Researcher: The target is the anti-sigma factor antagonist from an Armatimonadota bacterium: MAEAWRVSRLQIEVKYQDNIPIIAASGECDLITSRKLKETIDNLIATGHCKIIFDFTNMTYIDSSGFRTLLDAKKKTSLKGGDIVLVSPSSPVERVYKLLHLDELIVRTDEVESAVQKLETLSCS

The starting nanobody, numbered sequentially along its chain, is: QVQLQESGGGLVQAGGSLRLSCAASGSIDSFTFRGWYRQAPGKQREFVAISDGYETTYAGSVKGRFTISRDNAKNTVYLQMNSLEPEDTAVYYCNVFQGGFVYWGQGTQVTVSA

All structures and effects on binding here are computed estimates, untested by experiment.

The first candidate carries Thr56Asp/Thr57Phe/Phe97Leu. In the binder's CDR2, Thr56 has no stable contact and Thr57 rests on target Leu105. In CDR3, Phe97 lies against target Asp63, Ser64, Phe67, Val96 and Leu100. Do these mutations reduce binding?

Modeller: No, they increase predicted binding, so this becomes the template, the design we build on. Phe57 reaches target Leu71 as well as Leu105, Leu97 keeps target Ser64, Val96 and Leu100, and Asp56 has no steady partner. Covering more hydrophobic helix surface may help, though no mutation can be credited alone.

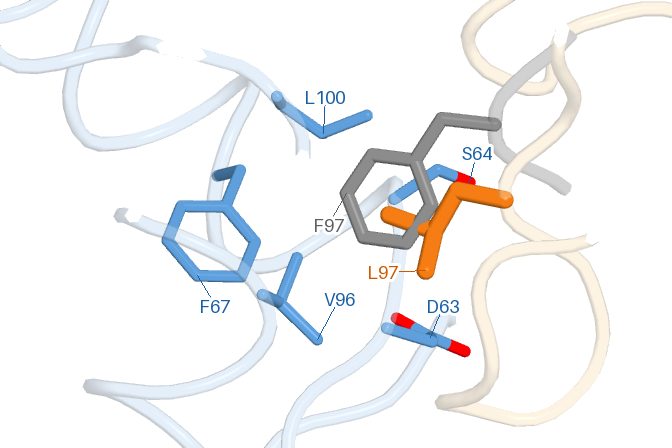
Phe97Leu, with the old side chain gray, the new one orange, and target Asp63, Ser64, Phe67, Val96 and Leu100 blue. The close-ups each come from a single predicted structure, whose polar contacts are dashed; the text follows the consensus of the predictions, so the two can differ.

Researcher: Binder Glu55 forms a salt bridge with target Lys75, Leu97 has those three partners, and Gly99 grazes target Tyr61. Is binding preserved, improved or reduced following Glu55Asp/Leu97Thr/Gly99Asp?

Modeller: Reduced, in the prediction. Asp55 keeps the bridge but sits near target Asp72, while Asp99 hydrogen-bonds to target Ser64 but approaches Asp63. Thr97 retains only target Leu100. Charge repulsion and thinner packing are both plausible costs.

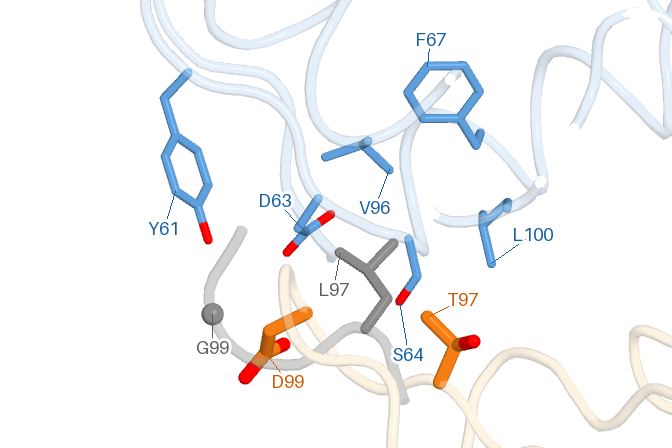
Leu97Thr/Gly99Asp beside target Asp63, Ser64, Val96 and Leu100.

Researcher: In CDR1, Phe31 makes a backbone hydrogen bond to target Arg68, and Phe33 covers target Ser64, Phe67, Arg68, Leu71 and Leu100. Gly99 still grazes target Tyr61. Does Phe31Trp/Phe33Val/Gly99Gln make a better or a worse binder?

Modeller: Neither; predicted binding stays comparable, and the template stands. Trp31 spreads over target Leu31, Ser64, Ser65 and Arg68, Val33 contacts only Ser64, and Gln99 makes a backbone hydrogen bond to Tyr61. The gains may offset the lost ring's packing.

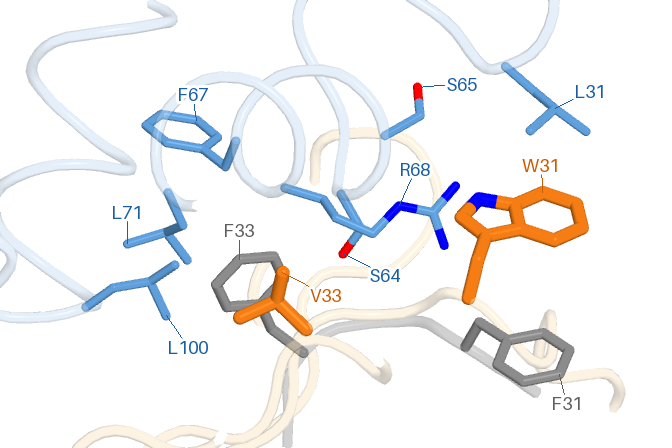
Phe31Trp/Phe33Val with target Leu31, Ser64, Phe67, Arg68 and Leu71.

Researcher: Glu55Val alone removes the binder's salt bridge to target Lys75. Is the interaction likely to be reinforced?

Modeller: No, it is predicted to be severely undermined. Val55 only brushes Lys75, and binder Asp52 trades its backbone hydrogen bond to target Arg68 for a salt bridge. In this loop setting, valine apparently gives up a charge pair without gaining packing in return.

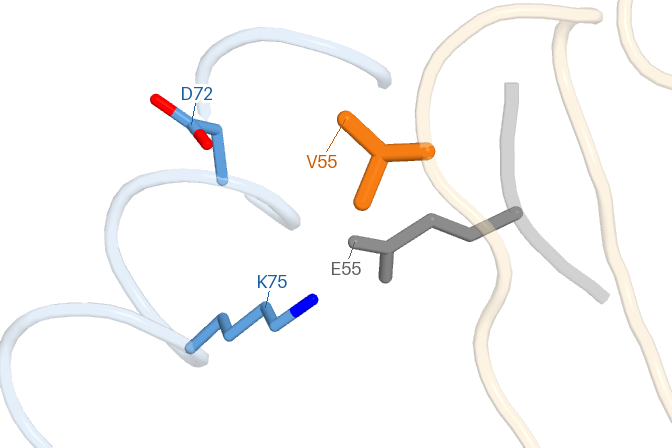
Glu55Val near target Asp72 and Lys75.

Researcher: Binder Phe31 and Thr32 hydrogen-bond to target Arg68 and Ser64 respectively, and Phe33 lies against the same helix. Does Phe31Val/Thr32Asn/Phe33Tyr reduce binding?

Modeller: Yes, predicted binding falls sharply. The binder cannot be placed reliably on the target, so there are no trustworthy contacts to explain why.

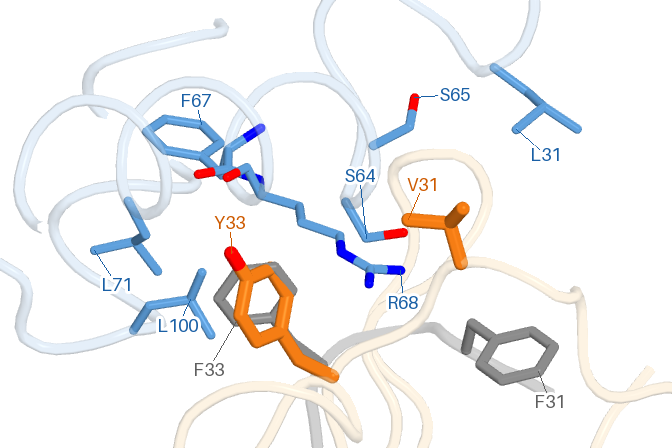
Phe31Val/Phe33Tyr with target Ser64, Phe67, Arg68 and Leu71.

Researcher: Gly53 in CDR2 has no lasting target contact. Is binding preserved, improved or reduced following Gly53Asp?

Modeller: Reduced, as modelled. Asp53 finds no partner, and binder Phe31 and Asp52 lose their backbone hydrogen bonds to target Arg68. Another acid may unsettle a loop already carrying Asp52, Glu55 and Asp56.

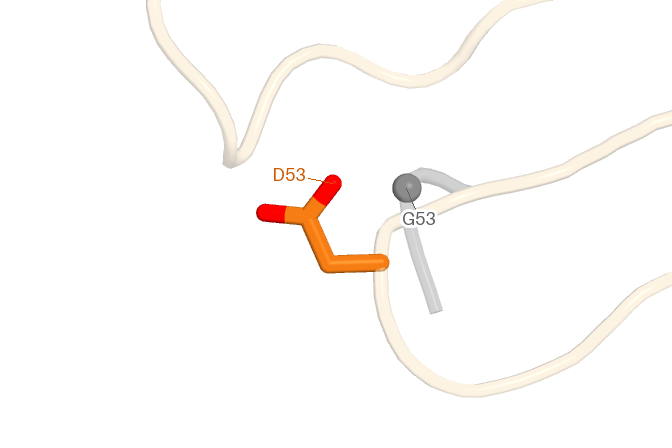
Gly53Asp, with no target residue close enough to draw.

Researcher: Binder Phe31 has that backbone hydrogen bond to target Arg68. Does Phe31Asp make a better or a worse binder?

Modeller: A better one by prediction, and it becomes the template. Asp31 keeps the bond, while binder Phe33 slips off target Leu100. No new contact explains the gain, though a negative charge may suit the surroundings of the positive Arg68.

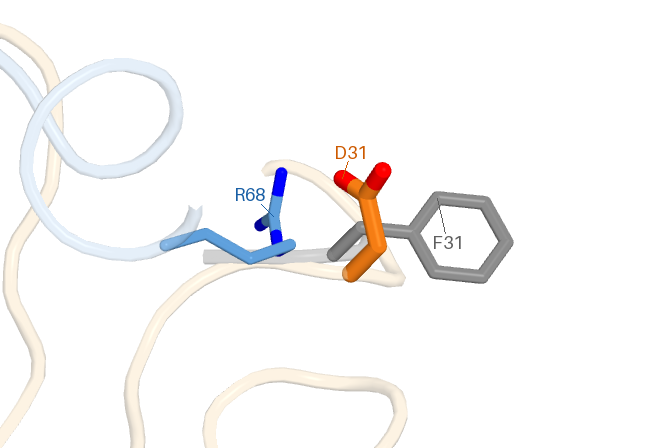
Phe31Asp beside target Arg68.

Researcher: Next is Phe33Gly/Asp52Trp/Phe57Tyr/Leu97His. Phe33 covers target Ser64, Phe67, Arg68 and Leu71, and Asp52 bonds to Arg68. Phe57 touches target Leu71 and Leu105, and Leu97 meets target Ser64, Val96 and Leu100. Is the interaction likely to be reinforced?

Modeller: No, it is expected to be greatly weakened. Trp52 and His97 make broad contact and Tyr57 keeps both leucines, but Gly33 offers only a backbone hydrogen bond to Ser64. Binder Asp31 and Thr32 lose their hydrogen bonds. Bulky tryptophan may displace CDR1, and polar histidine may suit the hydrophobic patch poorly.

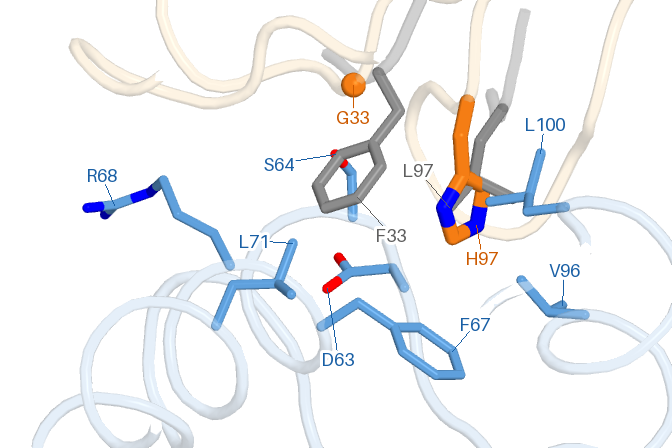
Phe33Gly/Leu97His with target Ser64, Phe67, Arg68, Val96 and Leu100.

Researcher: Binder Phe33 and Asp52 have those same contacts, Tyr54 leans on target Arg68, and Glu55 pairs with target Lys75. Does Phe33Val/Asp52Thr/Tyr54Leu/Glu55Val reduce binding?

Modeller: No, it increases predicted binding, and all four enter the template. Val33 and Thr52 pack against target Arg68 and Leu71, and Thr52 hydrogen-bonds to target Asp72, which Leu54 skims. Val55 now rests on Asp72 and Lys75, and binder Asp31 gains a salt bridge to Arg68. Glu55Val was harmful alone, so its effect seems to depend on its neighbours: a less acidic CDR2 may settle more readily against Asp72.

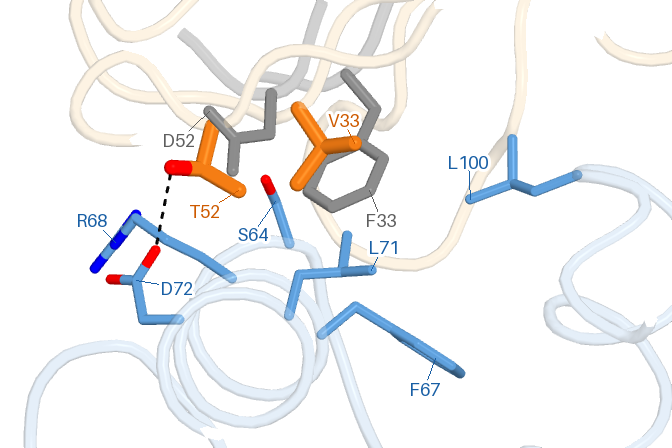
Phe33Val/Asp52Thr with target Ser64, Arg68, Leu71 and Asp72.

Researcher: Binder Arg34 and Gly53 have no stable contacts, and Gly100 lightly touches target Tyr61, Ile62, Asp63 and Val96. Is binding preserved, improved or reduced following Arg34Trp/Gly53Asp/Gly100Pro?

Modeller: Improved, in the prediction, making this the template. Asp53 takes over the salt bridge to target Arg68, while binder Asp31 turns to target Ser64 and Ser65. Pro100 rests on Tyr61 and makes a backbone hydrogen bond to target Arg95; Trp34 has no steady partner. Asp53 may fit now because the acids at binder positions 52 and 55 are gone, and proline may stiffen CDR3, but their contributions cannot be separated.

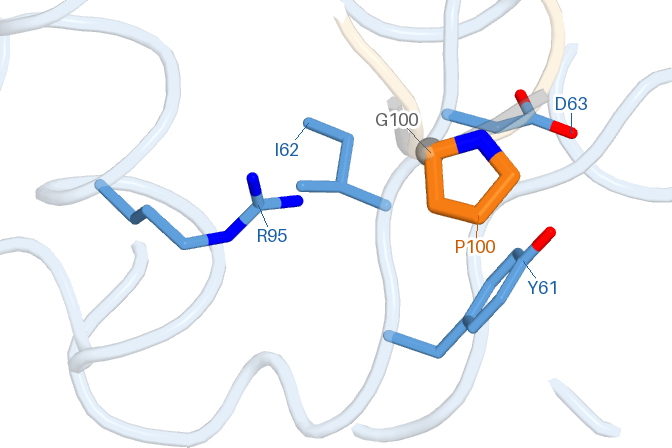
Gly100Pro beside target Tyr61, Ile62, Asp63 and Arg95.

Researcher: Binder Phe57 now lies across target Leu71, Lys74, Lys75 and Leu105. Does Phe57Leu make a better or a worse binder?

Modeller: Neither; computed binding is comparable, and the template keeps Phe57. Leucine reaches the same residues, although binder Asp56 loses a backbone hydrogen bond to Lys75. An aromatic ring appears unnecessary here.

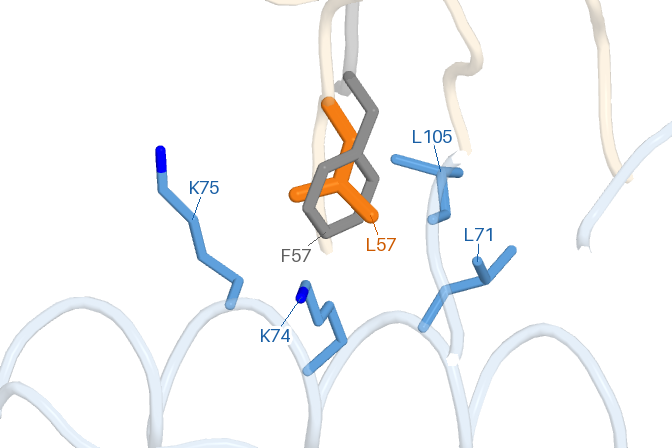
Phe57Leu against target Leu71, Lys74, Lys75 and Leu105.

Researcher: Binder Val33 currently packs only against target Arg68. Is Val33Ile likely to reinforce the interaction?

Modeller: No, it is predicted to leave it as is, so valine stays. Ile33 adds target Ser64 and Phe67, while binder Asp56 again loses its bond to target Lys75. The changes may cancel out.

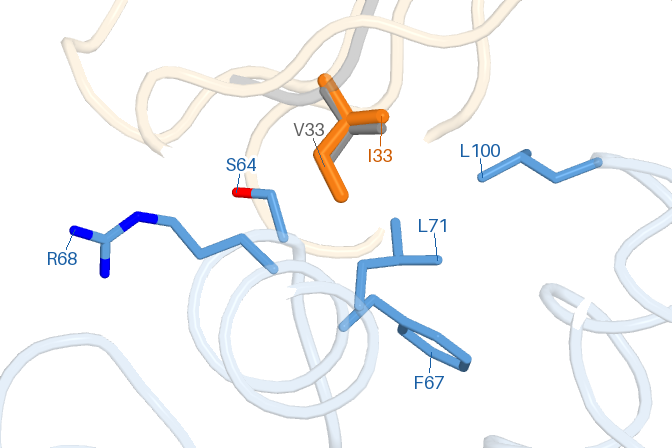
Val33Ile near target Ser64, Phe67 and Arg68.

Researcher: Consider Ile50Val/Leu54Arg/Asn95Arg/Leu97Thr. Ile50 and Asn95 graze target Leu100 and nearby leucines, Leu54 rests on target Arg68 and Asp72, and Leu97 fits against target Ser64, Phe67, Val96 and Leu100. Does this reduce binding?

Modeller: Yes, by a large predicted margin. Arg54 pairs with Asp72 but sits near the positive Arg68, and Thr97 keeps only Ser64. Val50 gains target Phe67 and Leu71, and Arg95 packs against Leu100, but repulsion and lost hydrophobic contact at position 97 probably outweigh these gains.

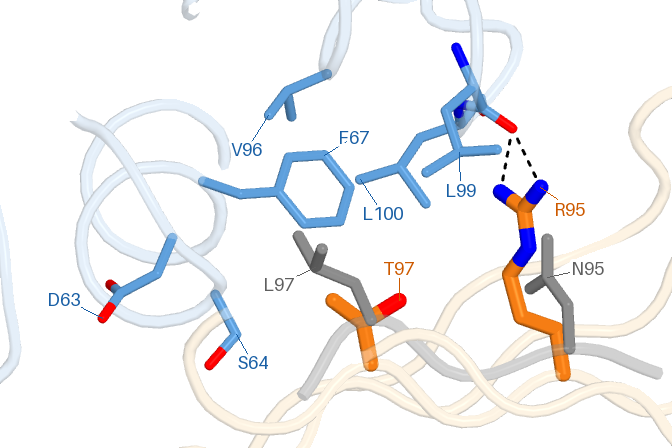
Asn95Arg/Leu97Thr with target Ser64, Phe67, Val96, Leu99 and Leu100.

Researcher: Binder Ile50 skims target Leu71, Leu100, Leu102 and Leu105. Binder Phe57 covers its leucine and lysine patch, and binder Val102 meets target Leu99 and Leu100. Is binding preserved, improved or reduced following Ile50Trp/Phe57Met/Val102Ala?

Modeller: Reduced, as computed. Trp50 packs against the leucines that isoleucine skimmed, but Met57 loses target Lys75 and Ala102 scarcely reaches Leu99. Added bulk in one place seemingly fails to repay packing lost elsewhere.

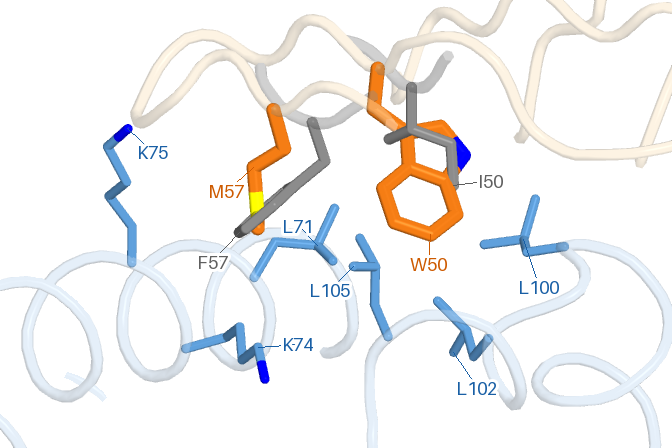
Ile50Trp/Phe57Met with target Leu71, Lys75, Leu100, Leu102 and Leu105.

Researcher: Binder Asp29 has no steady contact, while Thr32 and Gln98 just brush target Ser64. Does Asp29Ala/Thr32Gly/Gln98Asn make a better or a worse binder?

Modeller: Neither, by prediction, and the template stands. Ala29 remains unengaged, and Gly32 and Asn98 still only brush Ser64, suggesting that these side chains contribute little.

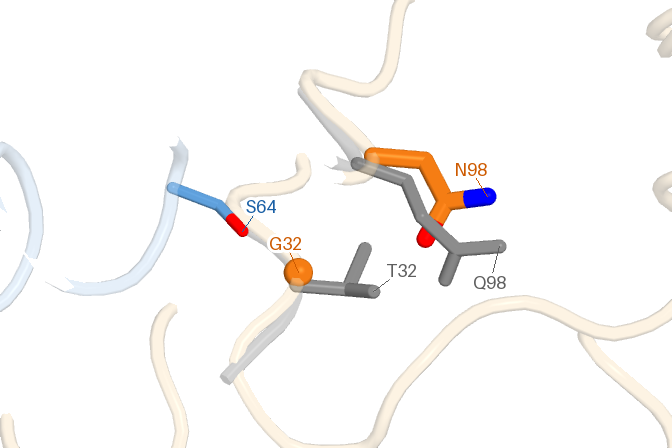
Thr32Gly/Gln98Asn beside target Ser64.

Researcher: Binder Asp31 hydrogen-bonds to target Ser64 and Ser65. Binder Leu54, Phe57 and Leu97 pack around target Arg68, Leu71 and Val96 respectively. Is Asp31Phe/Leu54Phe/Phe57Ile/Leu97Ile likely to reinforce the interaction?

Modeller: No, the modelled interaction is much weaker. Phe31 reaches target Leu31 and Phe54 reaches target Lys38, but the aspartate's hydrogen bonds vanish. Ile57 loses target Lys74 and Lys75, and Ile97 loses Val96. The missing polar bonds may matter, and isoleucine, which branches close to the backbone, may fit both sites less well.

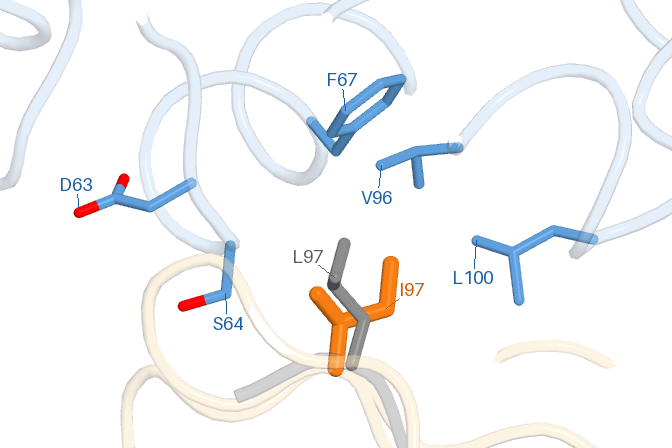
Leu97Ile among target Ser64, Phe67, Val96 and Leu100.

Researcher: Binder Asp31 and Gly99 both hydrogen-bond to target Ser64, and Thr52 rests on target Arg68. Does Asp31Glu/Thr52Asp/Gly99His reduce binding?

Modeller: Yes, the predicted loss is large. No dependable bound arrangement emerges, so contacts cannot explain it. Histidine might crowd the close backbone approach to Ser64, or Asp52 might repel the binder's neighbouring Asp53.

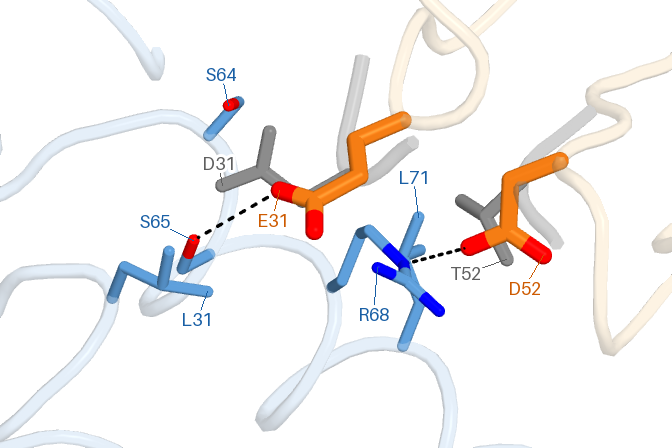
Asp31Glu/Thr52Asp with target Ser64, Ser65, Arg68 and Leu71.

Researcher: Binder Asp29 and Phe101 lack stable contacts, and Thr32 and Gln98 graze target Ser64. Is binding preserved, improved or reduced following Asp29Ser/Thr32Gly/Gln98Asn/Phe101Tyr?

Modeller: Preserved, in the prediction, with no change of template. The replacements engage the target as little as the originals, which probably explains the tolerance.

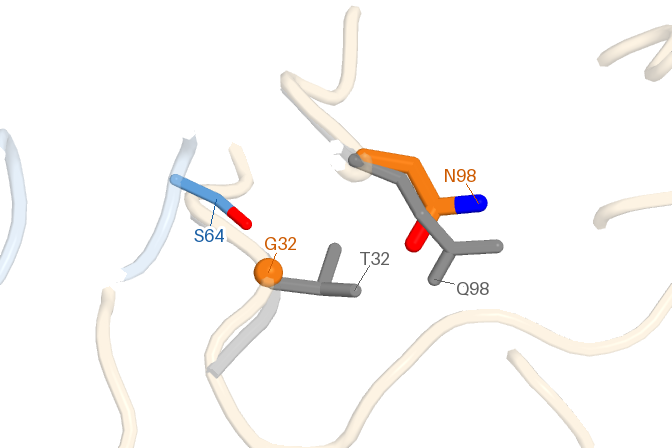
Thr32Gly/Gln98Asn near target Ser64.

Researcher: Thr32Ala/Phe57Leu/Gln98Asn/Phe101Tyr changes three of those peripheral positions, plus the ring lying on target Leu71, Lys74, Lys75 and Leu105. Is this candidate a better or a worse binder?

Modeller: Neither; expected binding stays comparable, and the mutations are not kept. Leu57 loses Lys74 but holds the rest, while the other three remain peripheral. Leucine again seems to cover enough of this patch.

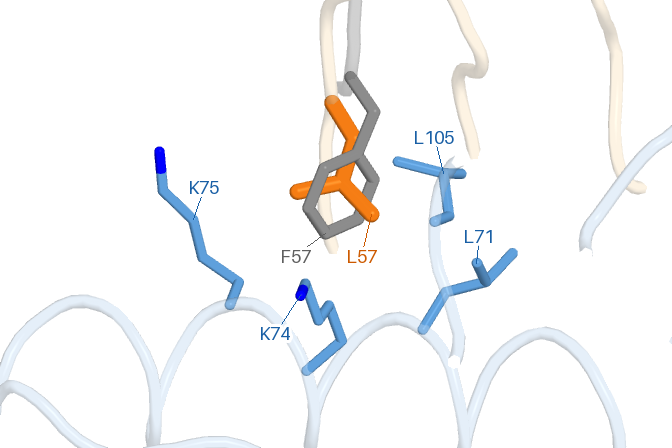
Phe57Leu with target Leu71, Lys74, Lys75 and Leu105.

Researcher: Which design is best overall?

Modeller: The template carrying Phe31Asp/Phe33Val/Arg34Trp/Asp52Thr/Gly53Asp/Tyr54Leu/Glu55Val/Thr56Asp/Thr57Phe/Phe97Leu/Gly100Pro. It is predicted to bind far better than the starting nanobody, with a confidently modelled interface.

Its sequence is: QVQLQESGGGLVQAGGSLRLSCAASGSIDSDTVWGWYRQAPGKQREFVAISTDLVDFYAGSVKGRFTISRDNAKNTVYLQMNSLEPEDTAVYYCNVLQGPFVYWGQGTQVTVSA

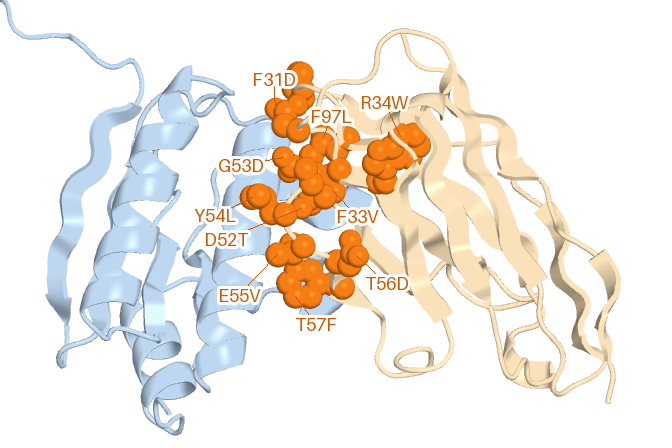
The final complex, with the target pale blue, the binder pale orange and side chains that differ from the start as orange spheres.

Researcher: What does this target want from a binder?

Modeller: The predictions favor well-fitted hydrophobic side chains on its helices. That means binder Leu97 against target Phe67, Val96 and Leu100, phenylalanine or leucine at binder position 57 against target Leu71 and Leu105, and binder Val102 against target Leu99 and Leu100. Framework Tyr37, Arg45 and Phe47 also make contact, but no candidate varies them.

They also favor precisely placed polar groups: binder Asp31 at target Ser64 and Ser65, the backbone of binder Gly99 at Ser64, and binder Asp53 paired with target Arg68. Asp53 appears in an improved design only alongside the neutral Thr52, Leu54 and Val55, so CDR2 is best treated as a unit. Binder Pro100 adds contact with target Tyr61, while binder positions 29, 32, 98 and 101 tolerate the substitutions made in the final template.

The predictions disfavor crowding acids into CDR2, adding like charges near target Asp72 or Arg68, and removing the Lys75 salt bridge without replacement packing. Candidates with threonine, histidine or isoleucine at binder position 97, or alanine at 102, also fare worse, though always in company with other mutations.